The site on this archaeal 16S rRNA aminocarboxypropyltransferase posed a mixed chemical problem. Aromatic and aliphatic side chains lay among charged ones, across both helices and loops, so a binder had to cover nonpolar surface while accommodating the polar groups beside it.

Target sequence: MVWRRFNLSTPKLYVVHLHQCDPKKCTSIKLKKFGYVKFIHSVKYIPRGSIILNPYARQLLSIEDKPLVERHGLTAIDCSWKNCNILERISFKHQGRRLPLLFAANPINYAVPFKLSTLEAFSAALIILGYNQLAEEILSLFKWGTSFLKLNETILKEYSAAKNRYELLTIERQFYHKFSENI

Starting design, a 92-residue minibinder: NKKEEEDYQNRKFILLAQDFASLVKKGISEEDIEEILKELKKLENNPLIKEFIKEFEEERKKAKSKKELVKALAKLFFKYQEKFDDILLANQ

Modelled complex:
């Protein structure tokens, strides 16, 4: 555990923490406590060039983003899904990336598509970028966290094999089609 | 400016499709369906969204139950989401 924290090849993770989430639901606080993320208190201070996880973003996150994430880090914005107008306001920034179809494992949204916690969003991003071990580490901080990998086992395996955004979008469409056919 | 507004509308449609999918899993209500339609109507100056709304309303008239309507809307959302993803991809 401590030995791996000295490995400088892991990406820097940032959370814009706006104090808008329920502390009991807010996974970013535990991530901060254990040293996995650094808090930022305004979108104004997002590190220049960092990739920003945003469901309003034009582009899917893909392995193509790995060099940028390694150089500039990866940022998530921690706000409630109900009251997070900031995501829409910054949606035209070219550093924005959305995640593909995935199913939440957190207790509030178990098996619900797209409604990922900050923990799940970081874990998915890390897996897509090839940082599987780090993704497993952060998920282990929560009793339900490893369920995310099991629930999405097949889909994450296919996403992590995608070589570009086009392949990733094609895979997403196949899974979304299956979801829509099953109601 | 027109291009930016169209790009925003395309991205907003995709997010509404995702919201629909999430709500279906949680147990979508008639009120949820109406709210999604209200948000779509704010974007109806986009010709493709206007077409979607027309088909949406036709499905509402045809459906004999909420379950039947939800299945029809899921297929409709998937059909149009593919169109919007293709547009966004082509525009970089």
């Amino acid at each position: 555990m401590v030995w791996r924290r000295f490995n400088l090849s892991t990406p820097k993770l940032y959370v814009v923490h706006l104090h808008q989430c329920d502390p009991k639901k807010c996974t970013s606080i535990k991530l901060k406590k254990f040293g996995y993320v650094k808090f930022i208190h305004s979108v104004k201070y997002i590190p220049r060039g960092s990739i920003i996880l945003n469901p309003y973003a034009r582009q899917l996150l893909s392995i193509e983003d790995k060099p940028l994430v390694e150089r500039h880090g990866l940022t998530a914005i921690d706000c409630s899904w109900k009251n997070c107008n900031i995501l829409e306001r910054i949606s035209f920034k070219h550093q924005g990336r959305r995640l593909p179809l995935l199913f939440a494992a957190n207790p509030i949204n178990y098996a619900v598509p797209f409604k990922l916690s900050t923990l799940e969003a970081f874990s998915a991003a890390l897996i897509i970028l090839g940082y599987n071990q780090l993704a497993e580490e952060i998920l282990s901080l929560f009793k339900w966290g490893t369920s995310f990998l099991k629930l999405n086992e097949t889909i994450l395996k296919e996403y992590s094999a995608a070589k570009n955004r086009y392949e990733l979008l094609t895979i997403e469409r196949q899974f979304y089609h299956k979801f829509s056919e099953n109601i | 400016n027109k291009k930016e507004e169209e790009d925003y509308q395309n991205r907003k449609f995709i997010l509404l499709a995702q919201d629909f999918a999430s709500l279906v899993k949680k147990g979508i209500s008639e009120e949820d369906i109406e709210e999604i339609l209200k948000e779509l109507k704010k974007l109806e100056n986009n010709p493709l969204i206007k077409e979607f709304i027309k088909e949406f309303e036709e499905e509402r008239k045809k459906a004999k139950s909420k379950k039947e309507l939800v299945k029809a809307l899921a297929k409709l959302f998937f059909k149009y989401q593919e169109k919007f993803d293709d547009i966004l991809l082509a525009n970089q």

The binder met the target through its first and fourth helices. Nothing was measured at the bench, and all structures and effects on binding were computed. Each mutant was made from, and compared with, the best design so far.

Leu15Val + Leu88Met outperformed the starting design in silico. On the first helix, the smaller Val15 kept contact with the target's Tyr56 but gave up Pro55. On the fourth, flexible Met88 lay against the target's Arg58, which leucine had only grazed. The binder's Glu5 also gained a salt bridge to the target's Arg89. Both changes were carried forward, their separate contributions unknown.

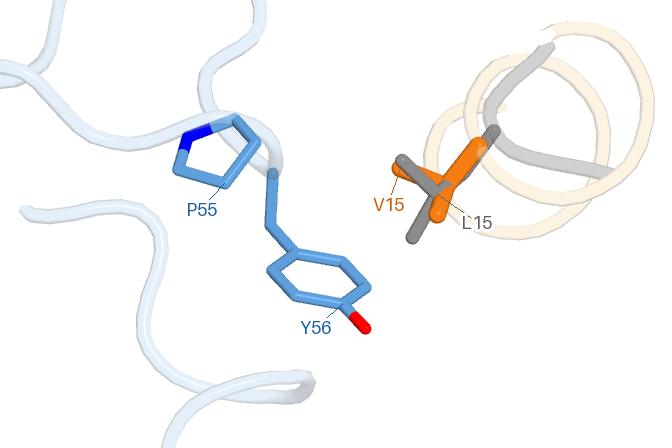
Leu15Val beside Pro55 and Tyr56, with the old side chain gray, the new one orange and target residues blue. Here and below, any dashes link polar atoms that lie close in one sampled model; some don't hold up in repeat predictions, and the text doesn't count them.

Gln18Val + Ser22Trp was predicted to diminish binding sharply. Val18 left the target's Phe114 for Pro113, Tyr176 and Phe179, while Trp22 traded serine's hydrogen bond to the Pro113 backbone for one to Ala111. The binder shifted and lost its salt bridge to Arg89, suggesting that the new side chains did not fit the original arrangement.

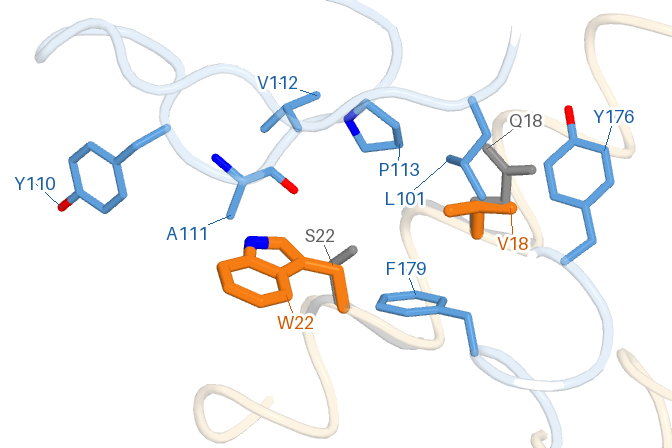
Ser22Trp and Gln18Val near the target's Ala111, Pro113 and Phe179, with the old binder overlaid on the new pose.

Asp7Trp + Asp86Tyr ranked lower. The aspartates had formed salt bridges with the target's Arg58 and Arg173, respectively. Trp7 still rested against Arg58, but Tyr86 hardly reached Arg173, and neutral rings were probably poor substitutes for charge pairing.

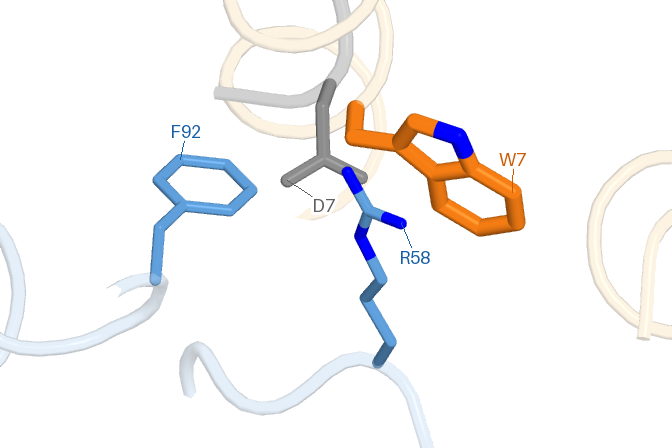
Asp7Trp with the target's Arg58 and Phe92.

With Tyr8Trp + Gln18Val + Lys26Arg, computed binding went down steeply. Trp8 lost tyrosine's hydrogen bond to the target's Glu88 and its contact with Arg89, and Arg26 lost lysine's hydrogen bond to the target's Asn109. Val18 spread onto Pro113 and Phe179, and the binder again shifted. Added nonpolar contact apparently did not repay the polar losses.

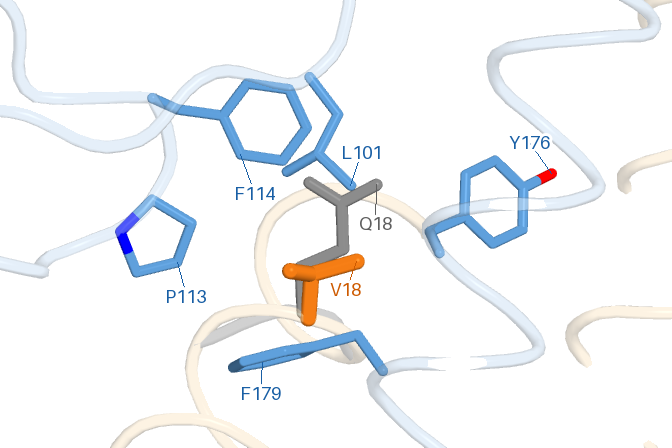
Gln18Val among the target's Pro113, Phe114 and Phe179, with the old binder overlaid on the new pose.

Gln18Arg + Phe78Ile was predicted to be tolerated, ranking about level with the best design so far. Arg18 retained the target's Phe114 and hydrogen-bonded to the Pro55 backbone, but approached the like-charged Arg98. Ile78 kept the target's Tyr176 and His177 while releasing Arg173. Gains and losses may have cancelled, and neither change was kept.

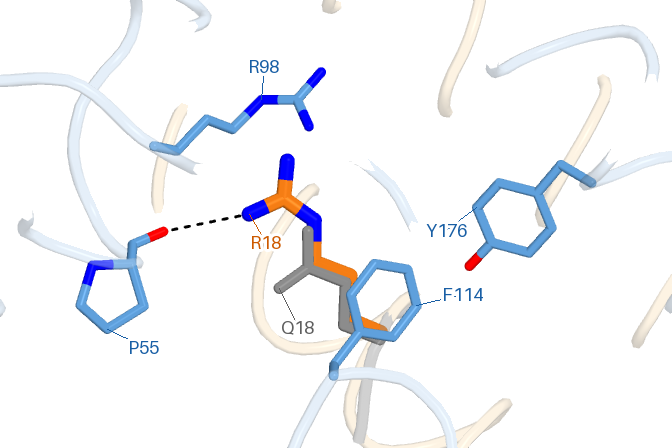
Gln18Arg with the target's Pro55, Arg98 and Phe114.

Arg11Leu + Asp85Glu + Met88Asp underperformed by a wide margin in silico. Arg11 had donated hydrogen bonds to the target's backbone at Tyr56, Glu88 and Arg89, which a leucine side chain cannot do. Glu85 added a salt bridge to the target's Arg173 but left Leu169, and Asp88 paired with Arg58. The lost backbone bonds plausibly outweighed these new charge pairs.

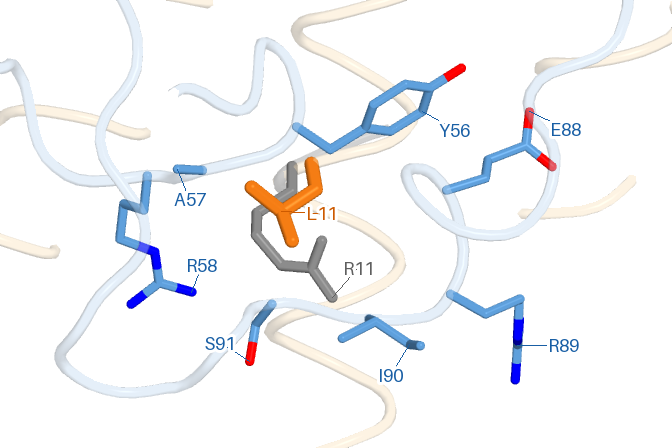
Arg11Leu with the target's Tyr56, Arg58, Glu88 and Arg89.

Arg11Asp + Ala17Leu + Ser22Trp was predicted to be damaging. Short, acidic Asp11 bonded to the target's Tyr56 through its own backbone but no longer reached Glu88 or Arg89. Leu17 touched the target's Phe114 in place of a backbone bond to Tyr176, and Trp22 bonded to Asn109 instead of Pro113. The binder shifted, as in the earlier Trp22 mutant, hinting that this ring was too bulky.

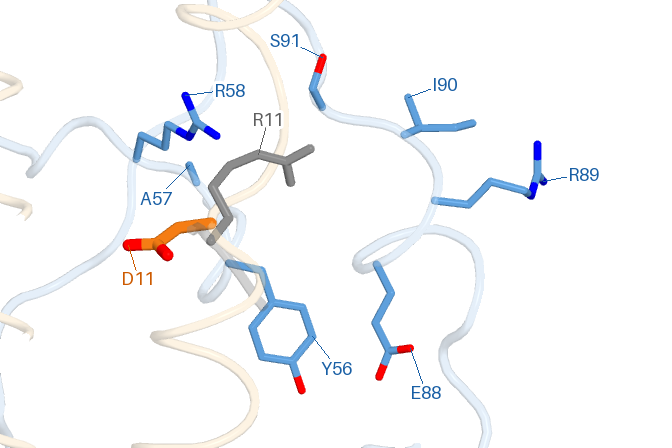
Arg11Asp with the target's Tyr56, Arg58, Glu88 and Arg89.

Lys3Ala + Ala21Met + Phe78Thr was predicted to boost binding. Position 3 had no lasting target contact before or after. Met21 reached the target's Tyr176 and Phe179, whereas alanine had touched Phe114 and Phe179; methionine's pliable chain generally suits aromatic surfaces. Thr78 released Arg173 but kept Tyr176 and His177, and its hydroxyl allowed a hydrogen bond to the target's Ser180. The binder's Ala74 backbone and Glu82 gained bonds to Ser180 and His177, respectively. All three changes were carried forward, with no single one shown to be responsible.

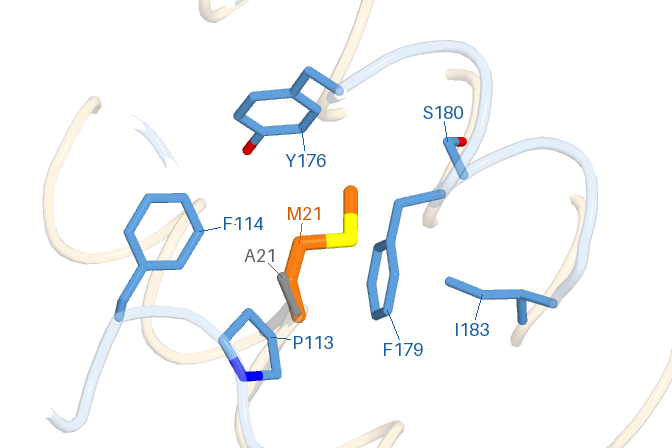
Ala21Met among the target's Phe114, Tyr176 and Phe179.

Val24Met + Leu89Trp underperformed the new best design so far in silico. Met24 added the target's Phe179 to valine's contact with Ile183, and Trp89 lay against Arg165 and Tyr166, where leucine had only brushed Tyr166 and Leu169. The binder's Ala74 lost its bond to Ser180, but the contacts otherwise offered little explanation.

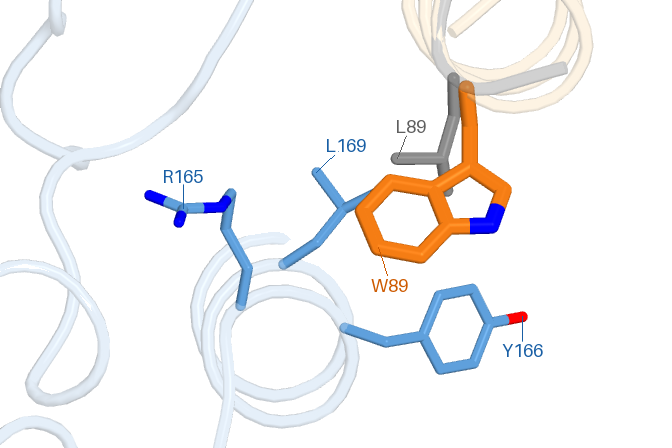
Leu89Trp with the target's Arg165, Tyr166 and Leu169.

Computed binding fell markedly for Met21Gly + Val24Ile + Asn91His. Ile24 stayed on the target's Ile183, and His91 made a backbone hydrogen bond to Arg58, which asparagine had scarcely met. Gly21 gave up methionine's packing against Tyr176 and Phe179. That loss, together with glycine's tendency to loosen helices, was the likeliest cause.

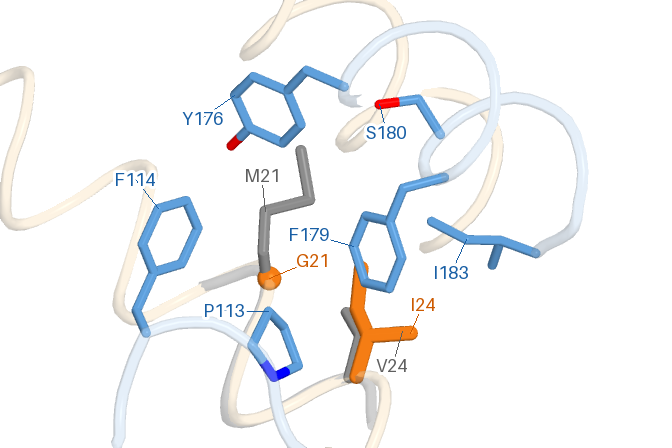
Met21Gly and Val24Ile near the target's Tyr176, Phe179 and Ile183.

Tyr8Phe + Ser22Thr + Lys71Phe ranked far lower. Lacking a hydroxyl, Phe8 stayed against the target's Glu88 and Arg89 but lost the hydrogen bond to Glu88. Thr22 preserved the bond to Pro113 and added contact with Val112, while Phe71 moved from the target's Ile183 to Glu181. The Ala74 bond to the target's Ser180 also disappeared, though these modest differences only partly explained so large a drop.

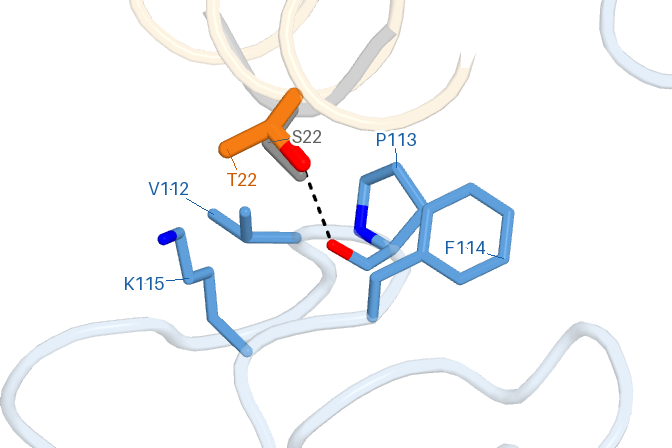
Ser22Thr with the target's Val112, Pro113 and Lys115.

Asp7Glu + Lys26Arg + Glu82Met was predicted to diminish binding. Glu7 kept the salt bridge to the target's Arg58 but not the close packing, and Arg26 reproduced lysine's contacts with Asn109 and Val112. Met82 exchanged a hydrogen bond to the target's His177 for nonpolar contact with Tyr176. This exchange, and the loss of the binder's Glu5 salt bridge, may have contributed.

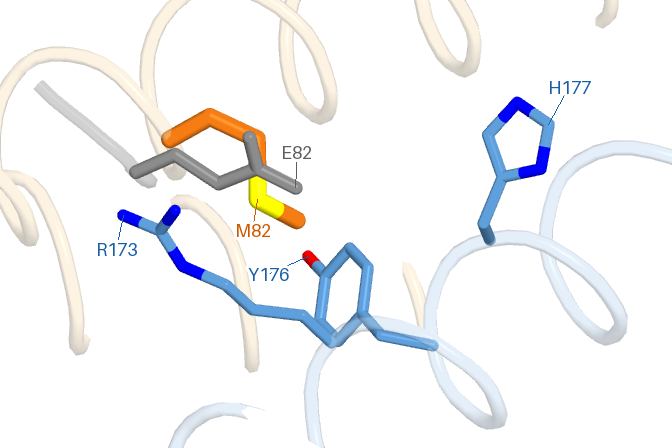
Glu82Met with the target's Arg173, Tyr176 and His177.

Asp19Lys + Ser22Val was predicted to be severely damaging. Asp19 had paired with the target's Lys115, and Ser22 had bonded to the Pro113 backbone. No reliable bound arrangement emerged, so new contacts could not be assigned. Lysine would presumably repel Lys115, and valine has no hydroxyl to offer.

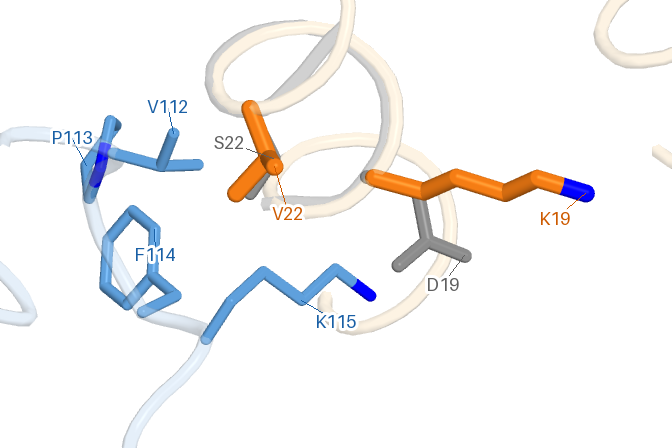
Ser22Val and Asp19Lys near the target's Pro113 and Lys115, with the mutant overlaid on the earlier design's pose.

Tyr8Glu + Ala74Leu + Asn91Leu lowered computed binding. Glu8 made no persistent contact, abandoning the target's Glu88 and Arg89, perhaps because it was smaller and shared the charge of Glu88. Leu74 covered the target's Phe179, Ser180 and Ile183 but lost the backbone bond to Ser180. Leu91 gained a backbone bond to Arg58, apparently too little to compensate.

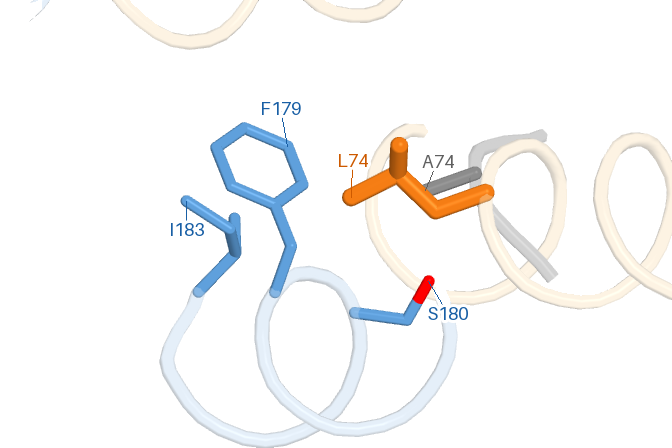
Ala74Leu with the target's Phe179, Ser180 and Ile183.

Lys71Glu + Asp85Pro + Met88Phe ranked much lower. Lys71 had touched the target's Ile183, Asp85 had paired with Arg98, and Met88 had rested against Arg58. The mutant could not be placed on the target with any certainty. Proline probably disrupted the fourth helix as well as removing a salt bridge, although the other changes could have contributed.

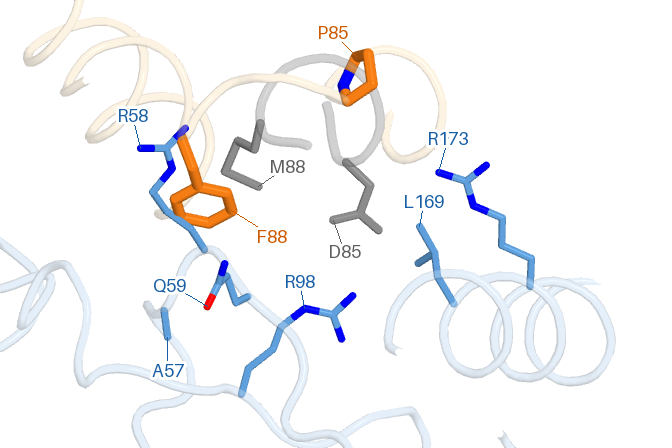
Met88Phe and Asp85Pro near the target's Arg58 and Arg98, with the mutant overlaid on the earlier design's pose.

The best design overall carried Lys3Ala + Leu15Val + Ala21Met + Phe78Thr + Leu88Met. It ranked far higher than the starting design, and its interface was predicted with confidence.

Final design: NKAEEEDYQNRKFIVLAQDFMSLVKKGISEEDIEEILKELKKLENNPLIKEFIKEFEEERKKAKSKKELVKALAKLFTKYQEKFDDIMLANQ

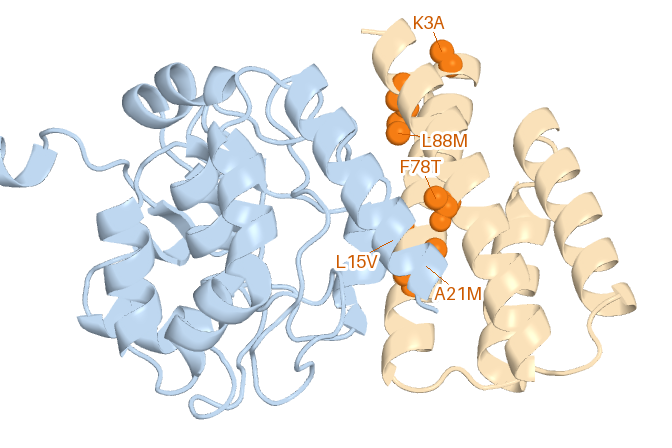
The final complex, with the target pale blue, the binder pale orange and side chains that differ from the start as orange spheres.

Because changes always came in groups, the preferences at single positions remained inferences. On the binder's first helix, the predictions favored Arg11 bonding to the target's backbone at Tyr56 and Glu88, the ring and hydroxyl of Tyr8 at Glu88, and small, polar Ser22 at Pro113. They also favored acidic binder residues opposite the target's positive charges: Glu5 at Arg89, Asp7 at Arg58, Asp19 at Lys115, Asp85 at Arg98 and Asp86 at Arg173. Moderately sized nonpolar side chains suited positions 15, 21, 24 and 88, with Met21 against the target's Tyr176 and Phe179. On the fourth helix, Ala74, Thr78 and Glu82 supplied hydrogen bonds to the target's Ser180 and His177.

The predictions argued against replacing Arg11 or Tyr8, enlarging Ser22, placing valine at position 18, swapping salt bridges for aromatic rings, setting lysine opposite the target's Lys115, and putting glycine or proline into the contact helices. Extra nonpolar contact was generally not predicted to pay when it cost a hydrogen bond or salt bridge.